Minibinder design against a bacterial anti-sigma factor

The target was a bacterial anti-sigma factor, or possibly one domain of it.

Target sequence: MIATADAPTAHPIDALAQAWVPLRPGLSFRPLHFAEDGYDLQLRVEPGTVIPRHRHSGEVHAYTLSGSREIIETGEIIGPGVFVHEPAGNVDSWRTVGDEPCVIHISLTGDIDYLDERGQVIGTTNSASARAAYLAWCAAQGVAPHPALA

Starting minibinder: MEGYVALVPKKEKKPKVEVIKGTFEKGEFKPSEELTEELKEKLKKVLKEALKNFKFEKPNVVPMHIIEKDGFIAVLNYSKEEAEKLLKEVE

Here is the predicted structure of the unmutated complex.
Amino acid sequence: MIATADAPTAHPIDALAQAWVPLRPGLSFRPLHFAEDGYDLQLRVEPGTVIPRHRHSGEVHAYTLSGSREIIETGEIIGPGVFVHEPAGNVDSWRTVGDEPCVIHISLTGDIDYLDERGQVIGTTNSASARAAYLAWCAAQGVAPHPALA
Amino acid sequence: MEGYVALVPKKEKKPKVEVIKGTFEKGEFKPSEELTEELKEKLKKVLKEALKNFKFEKPNVVPMHIIEKDGFIAVLNYSKEEAEKLLKEVE
């Protein structure tokens, strides 16, 4: 191990102080960490909003903070306090159920490929695209991004 | 109605994000700020790539799309039709 002047330090971010960045109607996120090998965020999905069929090339660790969601393929309901591990390659779709937004803390690696009914990729998101969405929204709003996330 | 295209340099610390805001009136793009020739050239490249890969559209007035091209990630808050019109305006 080599000690250097640029040794890593912790970068705490208060999620409650982060703005919800809109991605589309009913879906927003607030970022906590971006790296090449993974990213961390909280997702807010309004009642009834559907997250269409998608495949994760990497791992997902998700912890539901509030609200509930239904995994459409299985009917499983995931509510507050439930941790979900999605292994690489997992495919599902889900929707927020009940009358409250589903808010989820998520750590991810790799890409999210959105799929059409024939299984063809119609859109892809990842750490770089999430960072770009955050920075774009900040610039469009005329606000500085959080220093640890720039 | 006002939308934007943001160009985010990839893999840079504290990148300088270029934002092109504007509205569409009578089939013409009306930018909030004058577009430089350099910015128009970047915009052409991004829009051409976006339109090749514009495979789905959210059921909303102004969908957000994220397109990666040549060291930039573009975030487009315009419909496909608006992106097509914008491309014609800068070509």
């Amino acid at each position: 191990m080599i000690a250097t002047a640029d040794a890593p330090t912790a970068h705490p971010i208060d999620a409650l102080a982060q703005a919800w960045v809109p991605l589309r109607p009913g879906l927003s996120f607030r970022p906590l960490h971006f790296a090449e090998d993974g990213y961390d965020l909280q997702l807010r999905v309004e009642p009834g909003t559907v997250i269409p069929r998608h495949r994760h090339s990497g791992e997902v660790h998700a912890y539901t903070l509030s609200g509930s969601r239904e995994i459409i393929e299985t009917g499983e309901i995931i509510g507050p306090g439930v941790f979900v591990h999605e292994p690489a390659g997992n495919v599902d779709s889900w929707r927020t159920v009940g009358d409250e937004p589903c808010v989820i803390h998520i750590s991810l690696t790799g890409d999210i490929d959105y799929l059409d009914e024939r299984g063809q990729v119609i859109g892809t998101t990842n750490s770089a695209s999430a960072r770009a969405a955050y920075l774009a929204w900040c610039a469009a709003q005329g606000v500085a991004p959080h220093p640890a996330l720039a | 109605m006002e939308g934007y295209v943001a160009l985010v340099p990839k893999k840079e610390k504290k990148p300088k994000v270029e934002v092109i805001k504007g509205t569409f009136e009578k089939g013409e793009f009306k930018p909030s700020e004058e577009l430089t020739e350099e910015l128009k050239e970047k915009l052409k490249k991004v829009l051409k790539e976006a339109l090749k890969n514009f495979k789905f559209e959210k059921p909303n007035v102004v969908p957000m799309h994220i397109i990666e091209k040549d060291g930039f990630i573009a975030v487009l808050n315009y419909s496909k039709e608006e992106a097509e019109k914008l491309l014609k305006e800068v070509e």

All structures and binding effects described here came from computational prediction, and none was measured in a laboratory.

Round 1 introduced Phe56Tyr and Glu82Gln into the starting binder, and the pair was predicted to improve binding. Binder residue 56, in a loop, rested against target Ile122 with either ring, while residue 82, in the second helix, had no lasting target contact in either form. Binder Val61 picked up target Pro25, and binder Val8 let go of target Leu135. The contacts did not show whether the added hydroxyl or the removed charge mattered. This design became the reference.

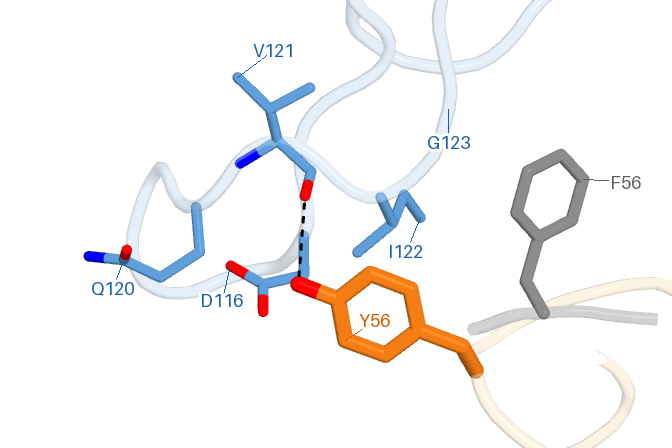
Phe56Tyr is shown near target Val121, Ile122 and Gly123, with the old side chain gray, the new one orange and target residues blue. Dashes in these pictures mark polar contacts in a single prediction; the text goes by what most predictions agree on, which may be fewer bonds.

Round 2 made Ala83Leu, which was also expected to help. Neither side chain at this position in the binder's second helix held a contact with the target, so the effect was probably indirect. Binder Val8 gained target Leu135 and Ala136, and binder Val19 gained target Ala140. Some contacts disappeared, including a backbone hydrogen bond between binder Met64 and target Leu23. The larger leucine may have adjusted the binder's own packing, and it was carried forward in the new reference.

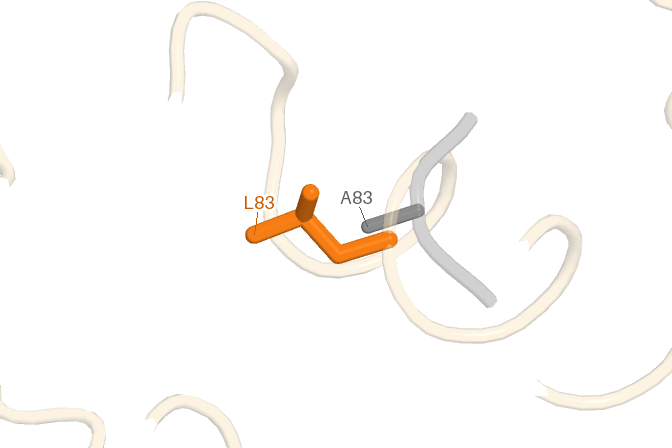
Ala83Leu is shown with no target residue close enough to draw.

Round 3 tested the reversion Tyr56Phe, and the score was essentially unchanged. The binder's tyrosine had only grazed target Ile122, and phenylalanine made no steady contact, although binder Val61 moved against Ile122. The hydroxyl therefore seemed to matter little in this background. The reference kept Tyr56.

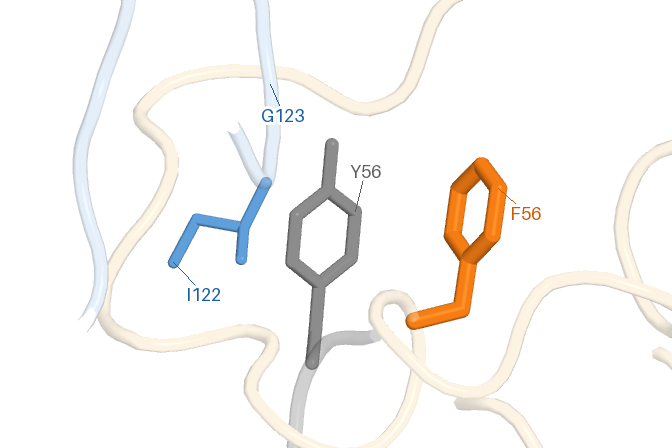
Tyr56Phe is shown beside target Ile122 and Gly123.

Round 4 combined Ile20Val and Ile66Val, giving a design that was superior by the score. Binder residue 20, on the second strand, stayed clear of the target. Residue 66, on the fifth, lay against target Ser129 before and after, and binder Val75 added a contact with target Ala133. Trimming a methyl group might have let the sheet settle closer to the target helix, but neither mutation was tested alone. Both entered the reference.

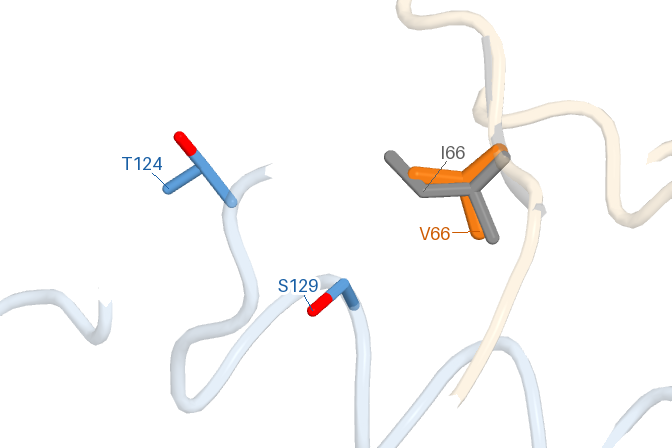
Ile66Val is shown with target Thr124 and Ser129.

In round 5, Tyr4Leu was predicted to impair binding severely. The tyrosine, on the binder's first strand, had covered target Ala136 and Ala140. Leucine kept Ala136 but met Trp137 in place of Ala140, and binder Val62 lost target Gly123. Alanines leave a helix surface low and open, and a broad ring plausibly covered it better than a short, branched side chain. Tyr4 was retained.

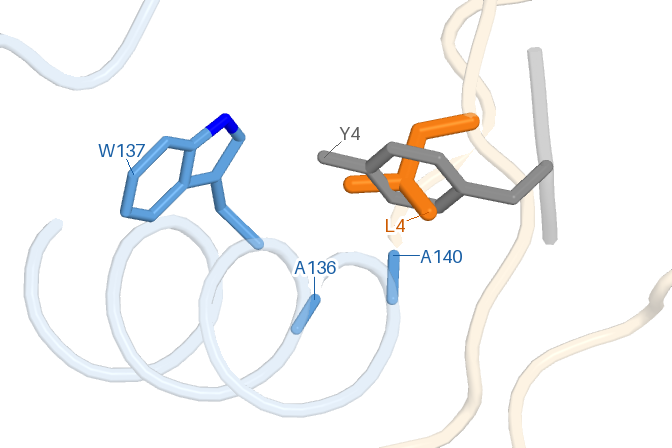
Tyr4Leu is shown against target Ala136, Trp137 and Ala140.

Round 6 tried Pro15Met, which was predicted to be harmless. The binder's loop proline had touched target Leu135, whereas methionine found no stable partner. The backbone hydrogen bond to target Arg131 passed from binder Glu12 to binder Pro9, suggesting a loop that could rearrange at little cost. With nothing gained, the reference stood.

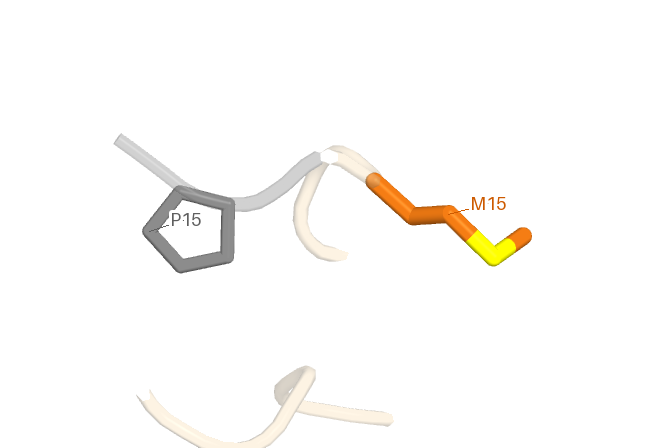
Pro15Met is shown with the old binder overlaid on the new pose and no target residue near enough to draw.

Round 7 paired Val8Ile with Val62Leu, and the result was expected to be a weaker binder. On the binder's first strand, Ile8 kept target Ala132 and Leu135 but lost Ala136. In a binder loop, Leu62 preserved the valine's contacts with target Tyr114, Ile122 and Gly123 and added a backbone hydrogen bond to Arg24. However, binder Pro63 lost target Leu27, and binder Ile73 lost target Ala128. Extra bulk at either site may have displaced neighbouring residues, and both mutations were dropped.

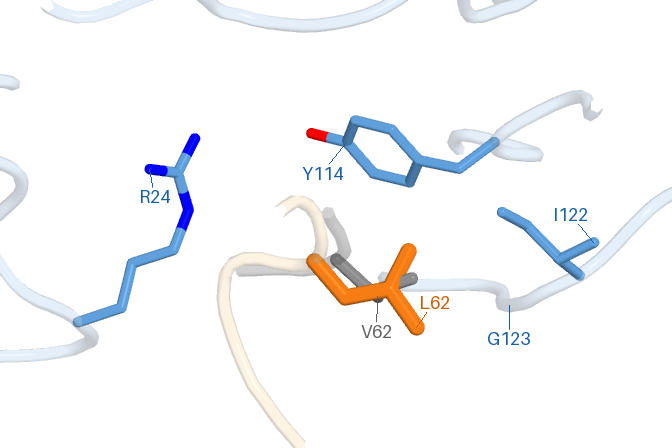
Val62Leu is shown among target Arg24, Tyr114, Ile122 and Gly123.

Round 8 brought in Val8His and Pro15Arg, and the design was far inferior by the score. Of the valine's target partners, Ala132, Leu135 and Ala136, histidine retained only Leu135. Binder Arg15 gave up the proline's contact with Leu135 and hydrogen-bonded to the backbone of target Ala150, but it also sat near the positively charged target Arg131. A polar ring on a nonpolar patch and repulsion between like charges were both plausible causes. Neither mutation was kept.

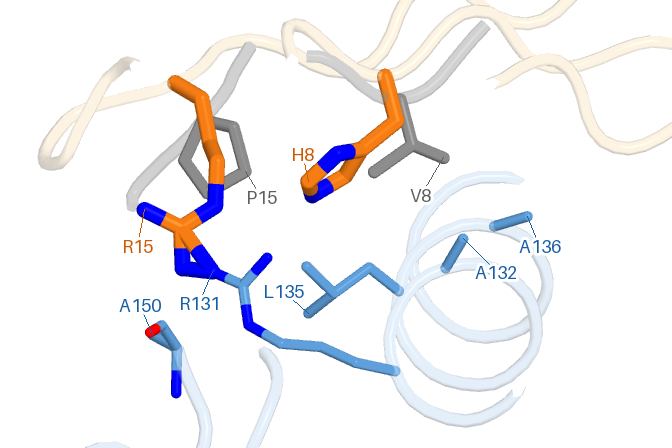
Val8His and Pro15Arg are shown with target Arg131, Ala132, Leu135, Ala136 and Ala150.

In round 9, Tyr4Trp together with Val75Tyr was predicted to be very harmful. In the reference, binder Tyr4 covered target Ala136 and Ala140, and Val75, on the binder's sixth strand, sat against target Ala132, Ala133 and Ala136. The mutant could not be placed reliably on the target, so its contacts could not be interpreted. Enlarging both residues over the same stretch of helix may have crowded the interface, though either could have been responsible. The pair was discarded.

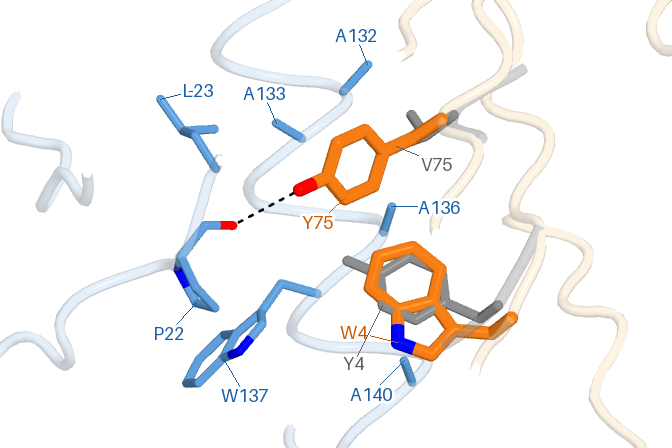
Val75Tyr and Tyr4Trp are shown near target Ala132, Ala133, Ala136, Trp137 and Ala140.

Round 10 made Val17Leu and Lys55Arg, both in binder loops, and the combination was expected to hurt. Residue 17 moved from target Ala139 to Leu135, while binder Val19 lost target Ala139 and Ala140, leaving that end of the helix less covered. Binder Lys55 had hydrogen-bonded to the backbone of target Val121 and leaned on Ile122, and arginine sustained neither interaction. This round could not separate the two effects, and the reference was unchanged.

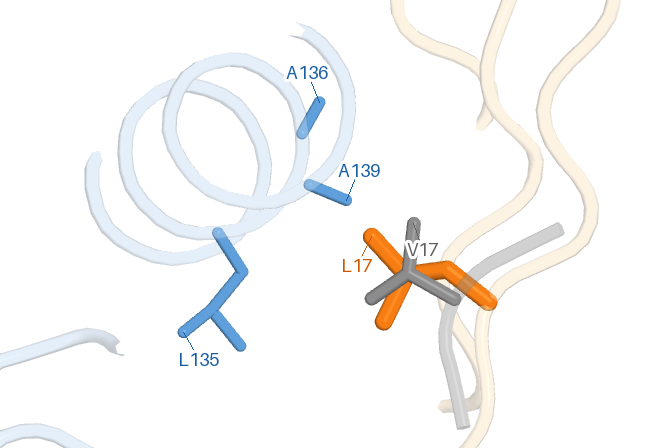
Val17Leu is shown beside target Leu135, Ala136 and Ala139.

Round 11 tested Pro15Glu with Pro63Val, which left predicted binding about the same. Binder Glu15 lost the proline's contact with target Leu135. In the other loop, Val63 exchanged target Leu27 and Tyr114 for Arg24. The binder shifted on the target, and its Met64 regained the backbone hydrogen bond with target Leu23 as other contacts fell away. Gains and losses apparently balanced, and both prolines stayed in the reference.

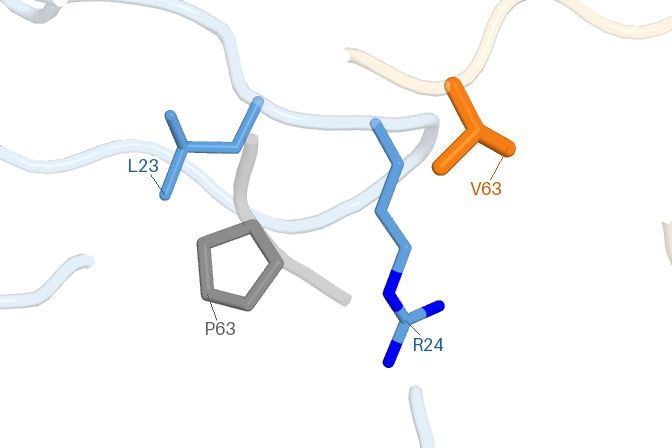
Pro63Val is shown near target Leu23 and Arg24, with the old binder overlaid on the new pose.

In round 12, Lys14Asp and Pro15Ile were together predicted to be neutral. Binder Lys14 had only brushed target Ala150, and Pro15 had touched target Leu135. Neither replacement held a contact, and binder Glu12 lost its backbone hydrogen bond to target Arg131. That even a charge reversal was tolerated suggested that this part of the loop contributed little. The mutations were not adopted.

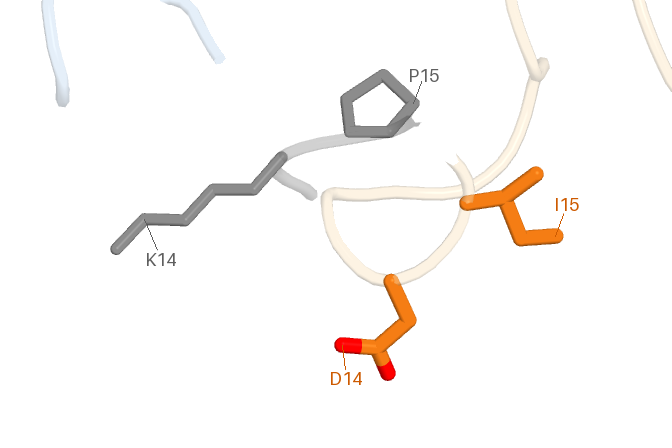
Pro15Ile and Lys14Asp are shown with the old binder overlaid on the new pose and no target residue within drawing range.

Round 13 made Pro15Ser alone, with no appreciable change in the score. Serine did not maintain the contact with target Leu135, and the Glu12 hydrogen bond was lost again, while binder Lys11 came to rest against target Arg131. A small polar residue thus did about as well as proline or methionine, as might be expected at the edge of an interface. The reference kept Pro15.

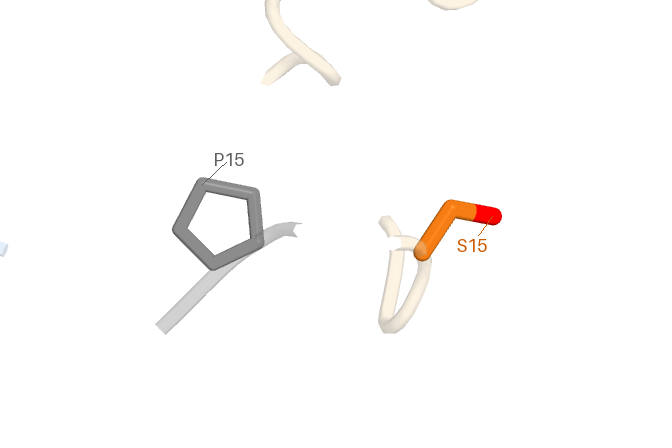
Pro15Ser is shown with the old binder superimposed on the new pose and no target residue close enough to appear.

Round 14 introduced Tyr4Pro, which was expected to give a much weaker binder. Proline retained target Ala140 but lost Ala136. Besides offering less surface than tyrosine, it lacks a backbone NH and generally fits poorly in a strand, so it may also have disturbed the binder's sheet. It was rejected.

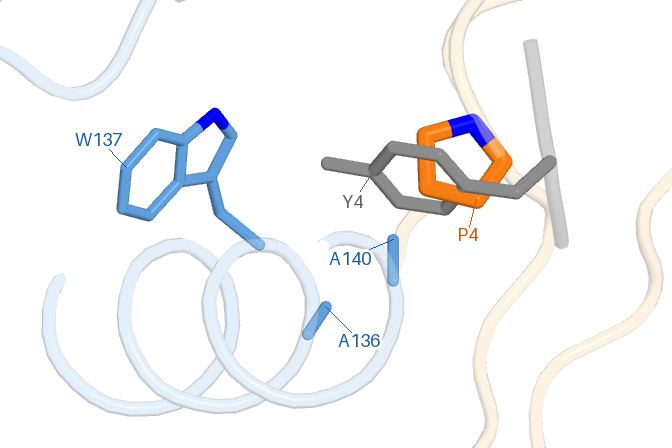
Tyr4Pro is shown with target Ala136, Trp137 and Ala140.

In round 15, Tyr4Met was inferior by the score, though by less than leucine or proline had been. Methionine reached target Ala136 but not Ala140, and binder Val8 and Val75 lost target Ala136 and Ala133, respectively. Its flexible chain may have imitated the ring in part, but none of these three replacements bridged Ala136 and Ala140 as tyrosine did. Tyr4 remained in the reference.

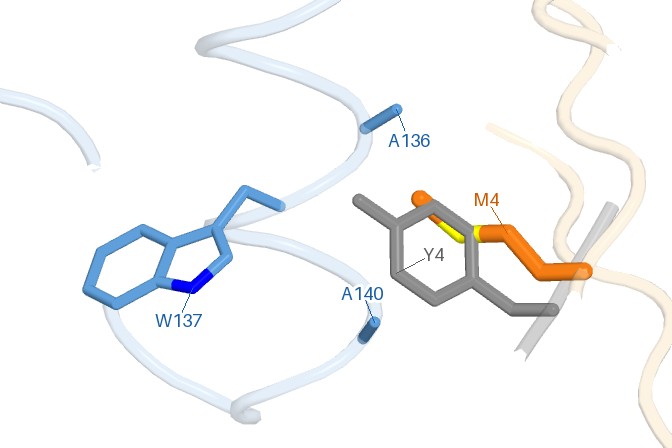
Tyr4Met is shown facing target Ala136, Trp137 and Ala140.

Round 16 combined Lys55Ile and Val75Ile, and the pair was predicted to be harmless. Binder Ile55 lost the lysine's hydrogen bond to target Val121 and only skimmed Ile122, while binder Ile75 kept the valine's contacts with target Ala132, Ala133 and Ala136. Unless the mutations offset each other, position 75 had room for an extra methyl group and the lysine's hydrogen bond was dispensable. That would point toward Val17Leu as the problem in round 10, without proving it. The reference was not replaced.

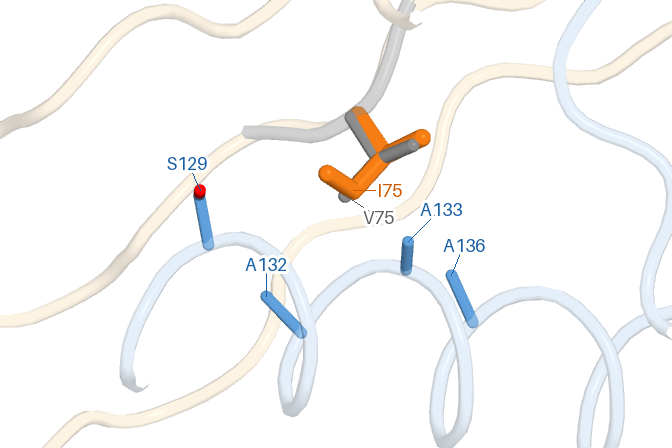
Val75Ile is shown against target Ser129, Ala132, Ala133 and Ala136.

The best design overall was the one from round 4, carrying Ile20Val, Phe56Tyr, Ile66Val, Glu82Gln and Ala83Leu. It was far superior to the starting binder by the score, and its interface was predicted with confidence.

Final minibinder: MEGYVALVPKKEKKPKVEVVKGTFEKGEFKPSEELTEELKEKLKKVLKEALKNFKYEKPNVVPMHVIEKDGFIAVLNYSKEQLEKLLKEVE

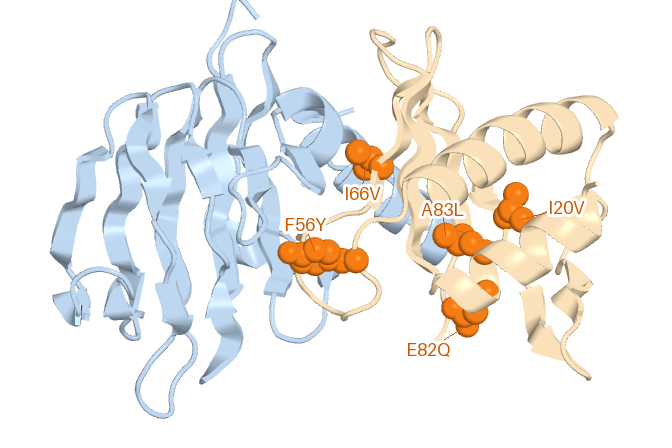
The final complex is shown with the target in pale blue, the binder in pale orange and the side chains that differ from the start as orange spheres.

The predictions favored a close, nonpolar fit over the target's alanine-rich helical surface from Ala128 to Ala140. The clearest preference was for tyrosine at binder position 4, spanning target Ala136 and Ala140. Around it, compact aliphatic residues covered the helix: Ala6, Ile73 and valines at 8, 17, 19, 66 and 75, with isoleucine apparently acceptable at 75. A second patch placed the binder loop from Asn60 to Met64 against target residues including Leu23, Arg24, Leu27, Tyr114 and Ile122. The preferred design had valine at 62 and a long methionine at 64 that reached from target Leu23 to the helix.

The predictions disfavored leucine, methionine and proline at binder position 4. On the evidence of paired mutations only, they also argued against larger rings at 4 and 75 together, bulkier residues at 8, 17 and 62, histidine at 8, arginine at 55, and arginine at 15 beside target Arg131. Binder positions 14 and 15 were otherwise tolerant but offered no gain, and either phenylalanine or tyrosine served at 56. Every predicted improvement included a mutation outside the interface, with Ala83Leu the one isolated case, so the predictions favored preserving the helix contacts while making modest changes in the scaffold that supports them.